User: The target is the sulfur carrier protein ThiS from a Bacteroidales bacterium.

Target sequence: MKIKVNNREKIMPENISITELVKLLNYSDTVGIALALEQEVVPKSDWDKTFLKDGANITIIQATCGG

Starting nanobody, numbered sequentially along the chain: QVQLQESGGGLVQAGGSLRLSCAASGSSLSNYAAGWYRQAPGKEREFVAGIDSGGSTAYADSVKGRFTISRDNAKNTVYLQMNSLKPEDTAVYYCAVTRLSRGLDLLELLVRMLYWGQGTQVTVSS

Folding the sequences together gives this model.
Amino acid sequence: MKIKVNNREKIMPENISITELVKLLNYSDTVGIALALEQEVVPKSDWDKTFLKDGANITIIQATCGG
Amino acid sequence: QVQLQESGGGLVQAGGSLRLSCAASGSSLSNYAAGWYRQAPGKEREFVAGIDSGGSTAYADSVKGRFTISRDNAKNTVYLQMNSLKPEDTAVYYCAVTRLSRGLDLLELLVRMLYWGQGTQVTVSS
């Protein structure tokens, strides 16, 4: 399955959830992570039940808030 | 529709500083969150810094303490002050904005940018 992550193509197993994607991308700590699928925010509570299709466009960031 | 124009990129020695500007036209940014992103050849696009309409900020760990995002709503412009630059900061830097949305925090806004600039090259020599 071919997807885009942060404007770069990646090959992933078929039928993975967002939880599985985040693990495969080596995000060991999910604190400060936000993710959008096709320009729609997916809250962390929905990651386990959101499955990716071929051609999915994912934006993911990890950041610390505050100054 | 919002149009964004970046400026301030260029060649600089390691340890140096640059200030990037992102001037908006077509709409006031007062109800927008803004961010800076960068992409080097062969790499993913990377979040750098973001700011909401109230001035709350977020930074990638790789730039925290060295880079400062700010905004001037009277000039309809977003800035990125980059200090203590390193060769690994070399990239094309993109400004982007998205409209505020009830129920979304700053990080959630930063993953769904609507309008993007064309990018400005920053090159840091060793």

The structures and binding effects here are all computed, so they are plausible guesses rather than measurements.

What's Leu29Ile/Glu108Phe likely to do to binding?

Advisor: Likely diminish it greatly. The binder's Leu29 has no steady contact, while Glu108 in CDR3 rests against target Val41. The mutant has no reliable pose, so neither swap can be singled out.

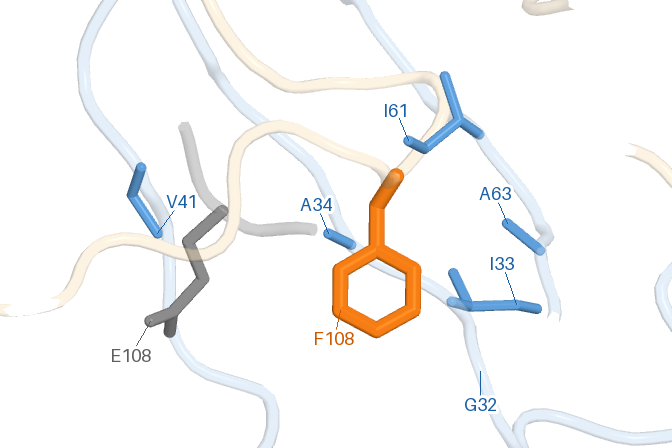
Glu108Phe overlaid on the parent's pose near target Ala34 and Val41, with the old side chain gray, the new one orange and target residues blue. Throughout, dashed lines are the polar contacts of just the one model drawn; only those that persist from model to model count as bonds in the text.

User: Can the Leu107Ile/Glu108Leu mutant out-bind the parent sequence?

Advisor: No, it is predicted to fall far short. The parent's Leu107, in CDR3, touches target Gly32 and Cys65, but this mutant finds no convincing placement. Losing the charge at 108 may matter.

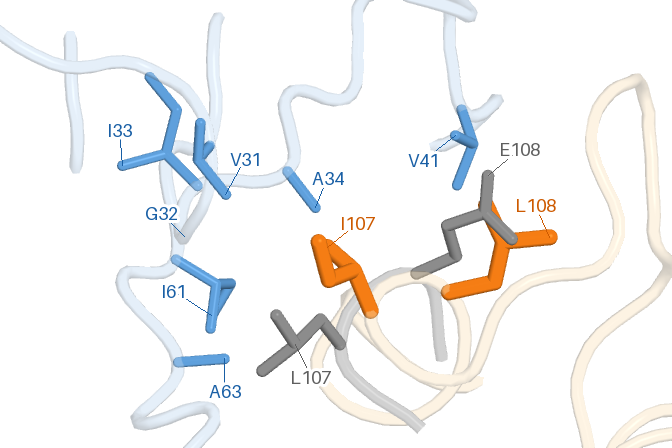
Leu107Ile/Glu108Leu near target Gly32, Ala34 and Val41.

User: Following Val111Leu/Arg112Tyr, how does binding compare?

Advisor: It is predicted to be much worse, with no dependable pose. In CDR3, Arg112 touches target Val41, and Val111 nestles against the target's strands at Ala34 to Ala36 and Thr59 to Ile61. That spot may be too snug for leucine.

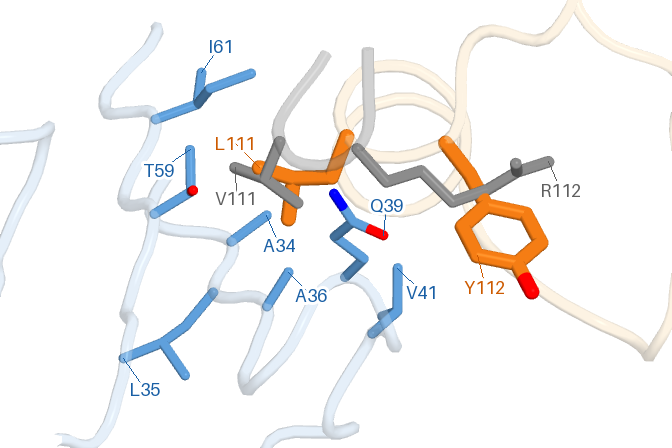
Val111Leu/Arg112Tyr near target Ala36, Val41 and Ile61.

User: How would Thr57Glu/Leu104Ile change the interaction?

Advisor: It would be expected to weaken it. Position 57 in CDR2 keeps its backbone hydrogen bond with target Gly66. Leu107 gains target Ala63, but CDR3 positions 104 and 112 both let go of target Val41, which may explain the decline.

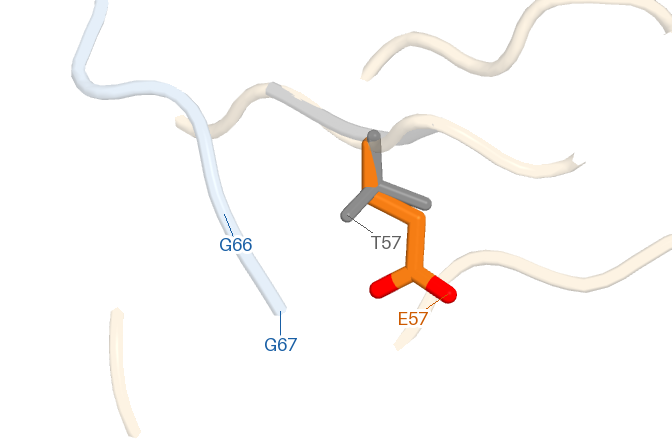
Thr57Glu beside target Gly66 and Gly67.

User: With Thr57Lys/Glu108Val, would the complex be more or less stable?

Advisor: Much less stable, by prediction, with no trustworthy pose to inspect. Every mutant so far that makes position 108 hydrophobic has fared badly, though each carries another swap.

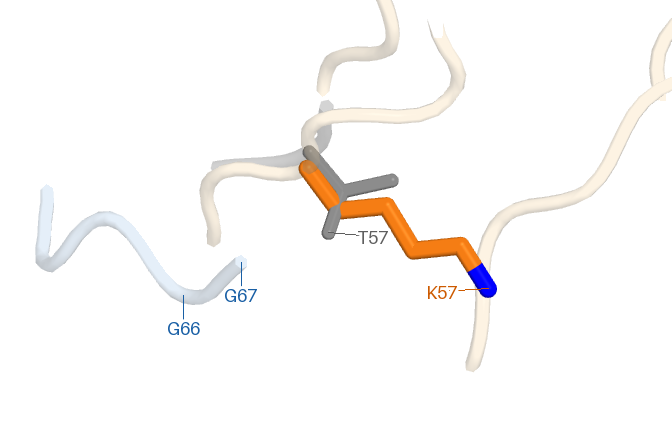
Thr57Lys beside target Gly66 and Gly67.

User: Is the Leu107Ile/Leu109Asp mutant a weaker or stronger partner?

Advisor: Stronger, the predictions suggest, and it becomes the parent sequence. Ile107 keeps target Gly32 and Cys65 and adds Ala34, Ile61 and Ala63, so its branching seems to suit this nonpolar patch. Position 109 has no steady contact either way, though aspartate could help indirectly.

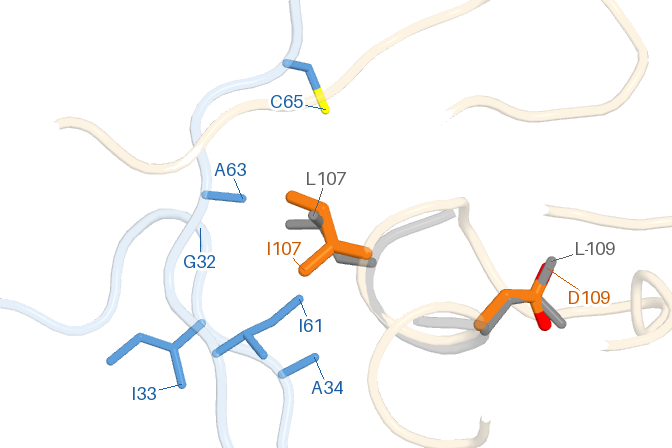
Leu107Ile/Leu109Asp with target Gly32, Ala34, Ile61, Ala63 and Cys65.

User: What's Ile107Phe/Arg112Tyr likely to do?

Advisor: Likely cut binding sharply, and no clear pose emerges. A ring may not fit where Ile107 sits. Arg112 only grazes target Gln39 and Val41, but tyrosine there also features in an earlier large drop.

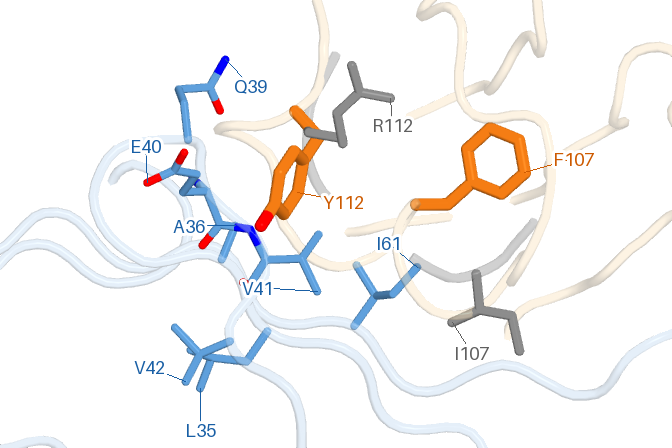
Ile107Phe/Arg112Tyr overlaid on the parent's pose near target Gln39, Val41 and Ile61.

User: Can Thr57Trp/Tyr59Phe out-bind the parent sequence?

Advisor: Yes, it is predicted to, and both swaps carry forward. These CDR2 positions keep their backbone hydrogen bonds, 57 with target Gly66 and 59 with target Thr64. Trp57 also lies against the target's tail from Cys65 to Gly67, where glycines plausibly leave room for a broad ring.

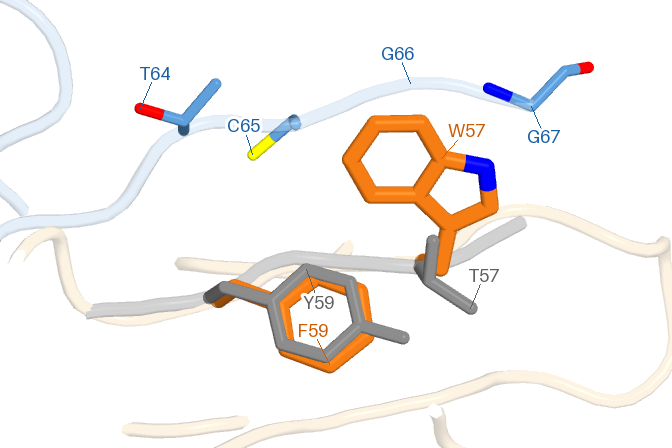
Thr57Trp/Tyr59Phe along target Thr64 to Gly67.

User: How does binding compare after Trp57Thr/Ile107Leu?

Advisor: It is computed to be far worse. Thr57 keeps the backbone bond but loses the packing along the target's tail, and Leu107 misses target Ala34. This supports the value of Trp57 and Ile107 as a pair, without dividing the credit.

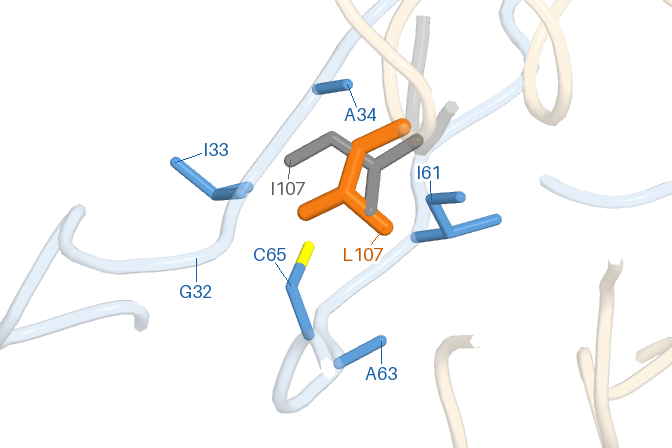
Ile107Leu among target Gly32, Ala34, Ile61 and Cys65.

User: How would Gly55Tyr/Arg112Tyr change the interaction?

Advisor: It would likely weaken it severely, leaving no credible pose. Gly55 in CDR2 only brushes target Gly66 and Gly67. Tyr112 has now accompanied large drops with different partners, making it the main suspect.

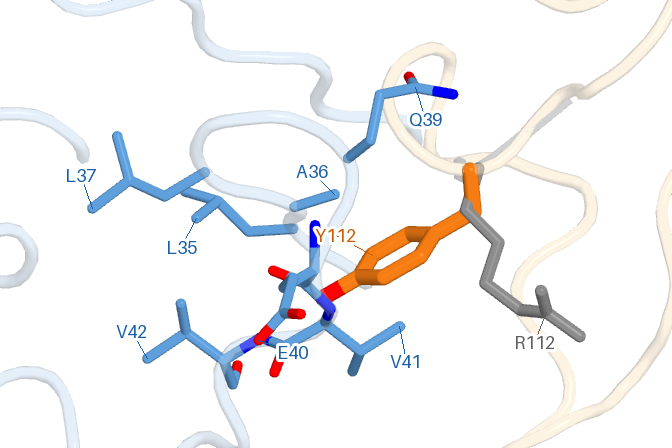
Arg112Tyr overlaid on the parent's pose near target Gln39, Glu40 and Val41.

User: Would Ser56Leu/Leu110Phe make the complex more or less stable?

Advisor: Far less stable, in the prediction. Leu56 in CDR2 turns a glancing contact into packing on target Gly67, and position 110 in CDR3 still meets target Ile61. Binder Ala58 and Leu106 reach target Cys65, while Ile107 trades it for Ile33. The ring may displace CDR3, but these contacts hardly explain so large a drop.

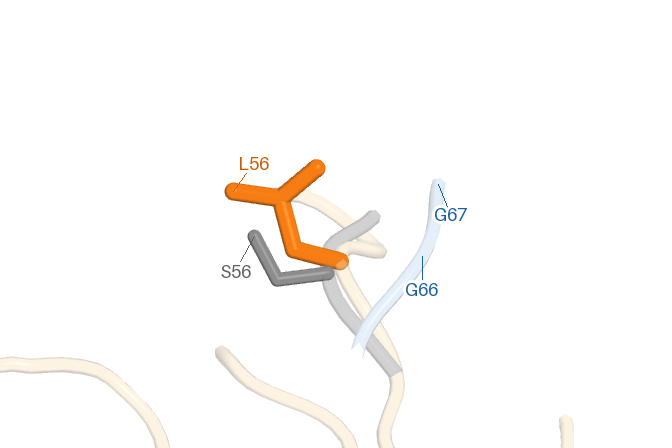
Ser56Leu beside target Gly66 and Gly67.

User: Is Phe59Tyr/Leu110Ile a weaker or stronger partner?

Advisor: Weaker, it appears from the modelling. Position 59 keeps its bond with target Thr64, which Trp57 now touches, and Ile110 still meets target Ile61. But Ile107 again loses target Cys65, hinting that the shape at 110 helps position it.

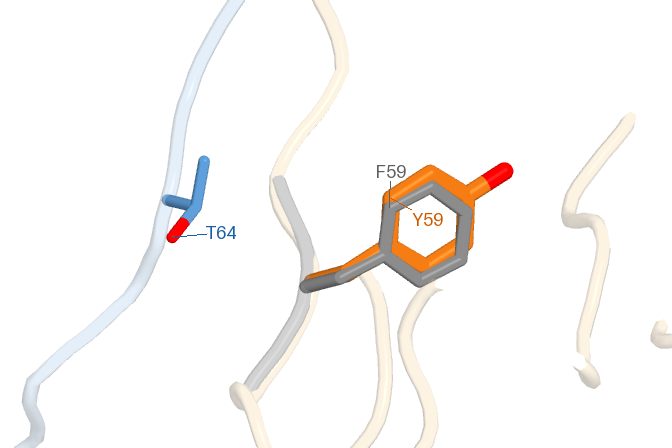
Phe59Tyr beside target Thr64.

User: What's Ser56Asn/Arg112Ile likely to do to binding?

Advisor: Likely reduce it substantially. Asn56, like serine, only skims the target's tail. Ile112 presses against target Ala36 and Gln39 to Val41, but Leu104 loses target Val41, Ile107 loses Cys65 and Leu110 loses Ile61. New packing at 112 seems to pull the rest of CDR3 out of place.

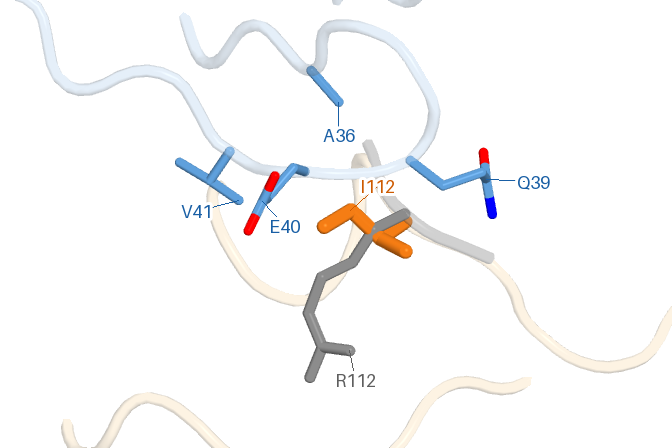
Arg112Ile against target Ala36, Gln39, Glu40 and Val41.

User: Can Phe59Tyr/Leu114Asp out-bind the parent sequence?

Advisor: Yes, by prediction, and it is the new parent sequence. Tyr59 keeps the backbone bond with target Thr64, and Ile107 gains target Ile33. Asp114 in CDR3 just reaches target Gln39, where leucine has no steady contact. These small changes don't fully explain the gain, but they come with Tyr59, which casts suspicion on Leu110Ile in the earlier pairing.

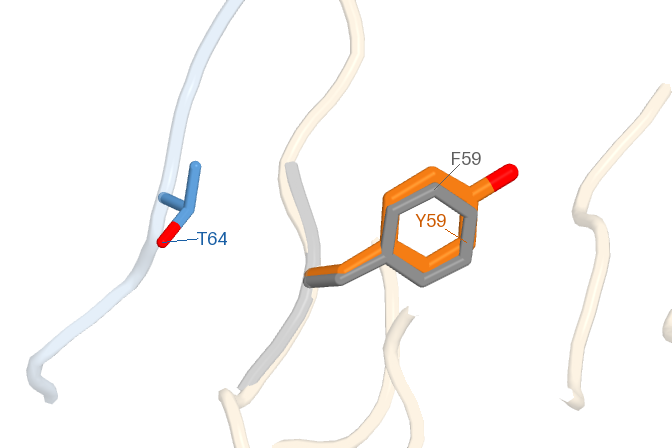
Phe59Tyr next to target Thr64.

User: Following Tyr59Leu/Ile107Tyr, how does the binder compare?

Advisor: It is expected to bind much worse. Leu59 preserves the backbone bond, but Tyr107 retains only target Gly32 and Cys65, losing Ile33, Ala34, Ile61 and Ala63. A ring probably cannot settle into the patch as isoleucine does.

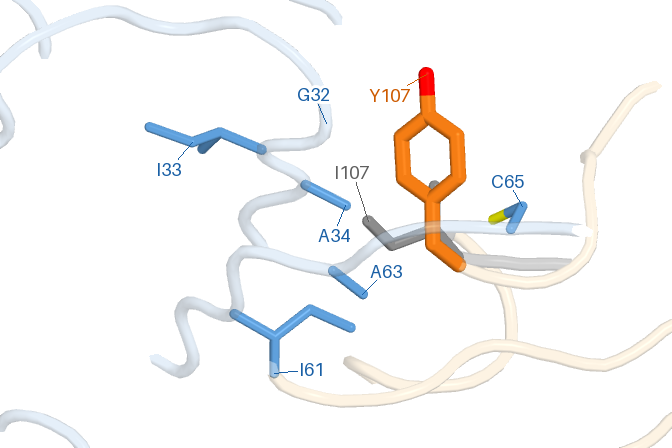
Ile107Tyr near target Gly32, Ala34, Ile61 and Cys65.

User: How would Gly55Asp/Met113Thr change the interaction?

Advisor: It is predicted to weaken it greatly. Position 55 still only brushes the target's tail, while 113 in CDR3 loses its backbone hydrogen bond to target Gln39. Arg112 settles on target Val41, but Ile107 loses target Ala63 and Leu110 loses Ile61, suggesting that the loop shifts.

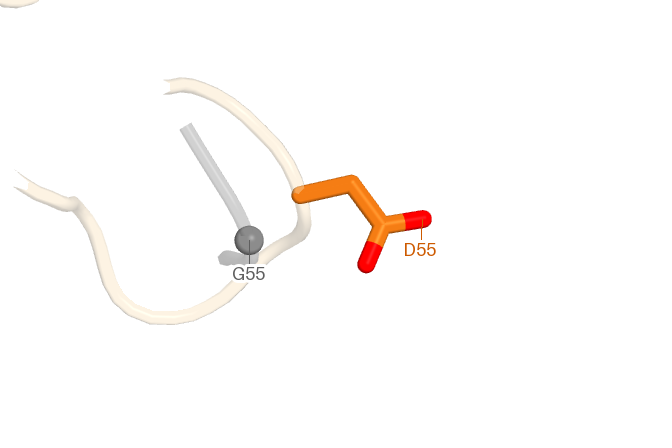
Gly55Asp, with no target residue close enough to draw.

User: With Val111Ile/Arg112Gly, is the complex more or less stable?

Advisor: Much less stable, as modelled. Ile111 trades target Ile60 for Val41, Gly112 has no steady contact, and Glu108 gains target Ala34. In the binder's framework, Gln39 and Gly42 lose their hydrogen bonds to target Asn7 and Arg8, and Glu44 switches its bond from target Asn6 to Asn7. Extra bulk at 111 or flexibility at 112 may tilt the whole binder.

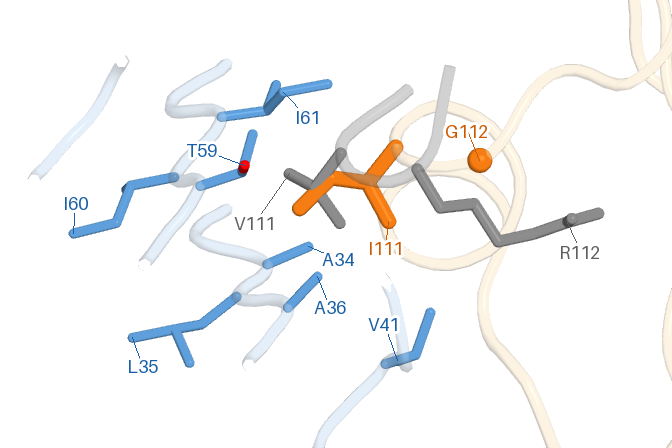
Val111Ile/Arg112Gly near target Ala34, Val41, Ile60 and Ile61.

User: Is Trp57Arg/Tyr59Lys a weaker or stronger partner?

Advisor: Weaker, the prediction indicates. Both backbone bonds survive, and Lys59 adds packing and a hydrogen bond at target Gly67. But Arg57 lacks tryptophan's packing along the tail, binder Lys64 leaves target Thr64, and Ile107 loses target Ile33. The new bond apparently cannot make up for that.

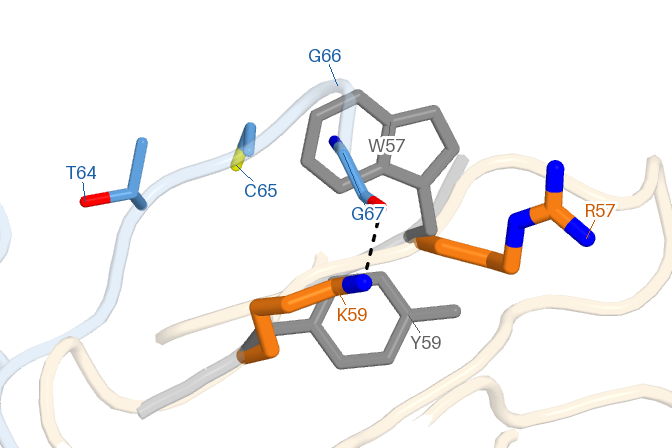
Trp57Arg/Tyr59Lys along target Thr64 to Gly67.

User: Which design is best overall?

Advisor: The one carrying Thr57Trp/Leu107Ile/Leu109Asp/Leu114Asp, with Tyr59 restored. It is predicted to bind far better than the start, with a confidently modelled interface.

Final sequence: QVQLQESGGGLVQAGGSLRLSCAASGSSLSNYAAGWYRQAPGKEREFVAGIDSGGSWAYADSVKGRFTISRDNAKNTVYLQMNSLKPEDTAVYYCAVTRLSRGLDLIEDLVRMDYWGQGTQVTVSS

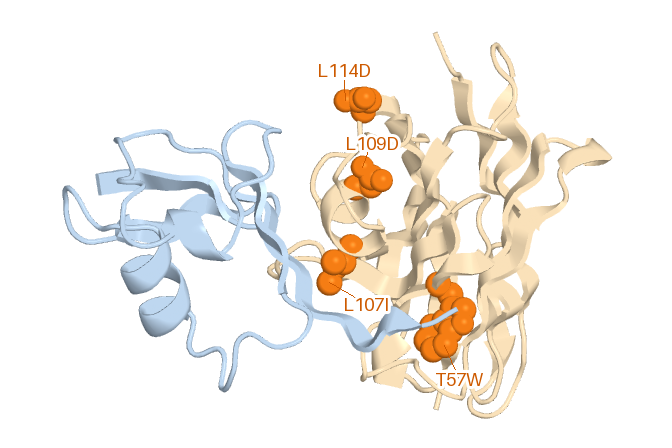
The final complex, with the target pale blue, the binder pale orange and side chains that differ from the start as orange spheres.

User: What does this target want from a binder?

Advisor: The predictions favor compact aliphatic side chains in CDR3: Ile107, Leu110 and Val111 on the target's strands around Ala34 and Ile61, and Leu104 on its Val41. In CDR2 they favor a broad ring, Trp57, along the target's tail, with backbone bonds from 57 and 59. Tyrosine and phenylalanine both serve at 59, and aspartate is accommodated at 109 and 114, on the fringe.

The framework, never varied, contributes too. Its Gln39, Gly42, Glu44 and Arg45 hydrogen-bond to target Asn6 through Arg8, Glu44 forms a salt bridge with target Lys10, and Phe47 lies on target Ile61 and Ala63.

The predictions disfavor rings at 107 or 110, extra bulk at 111, hydrophobic replacements for Glu108, and giving up Gly55, Ser56, Arg112 or Met113. Swaps always come in pairs here, so each single-position preference remains an inference.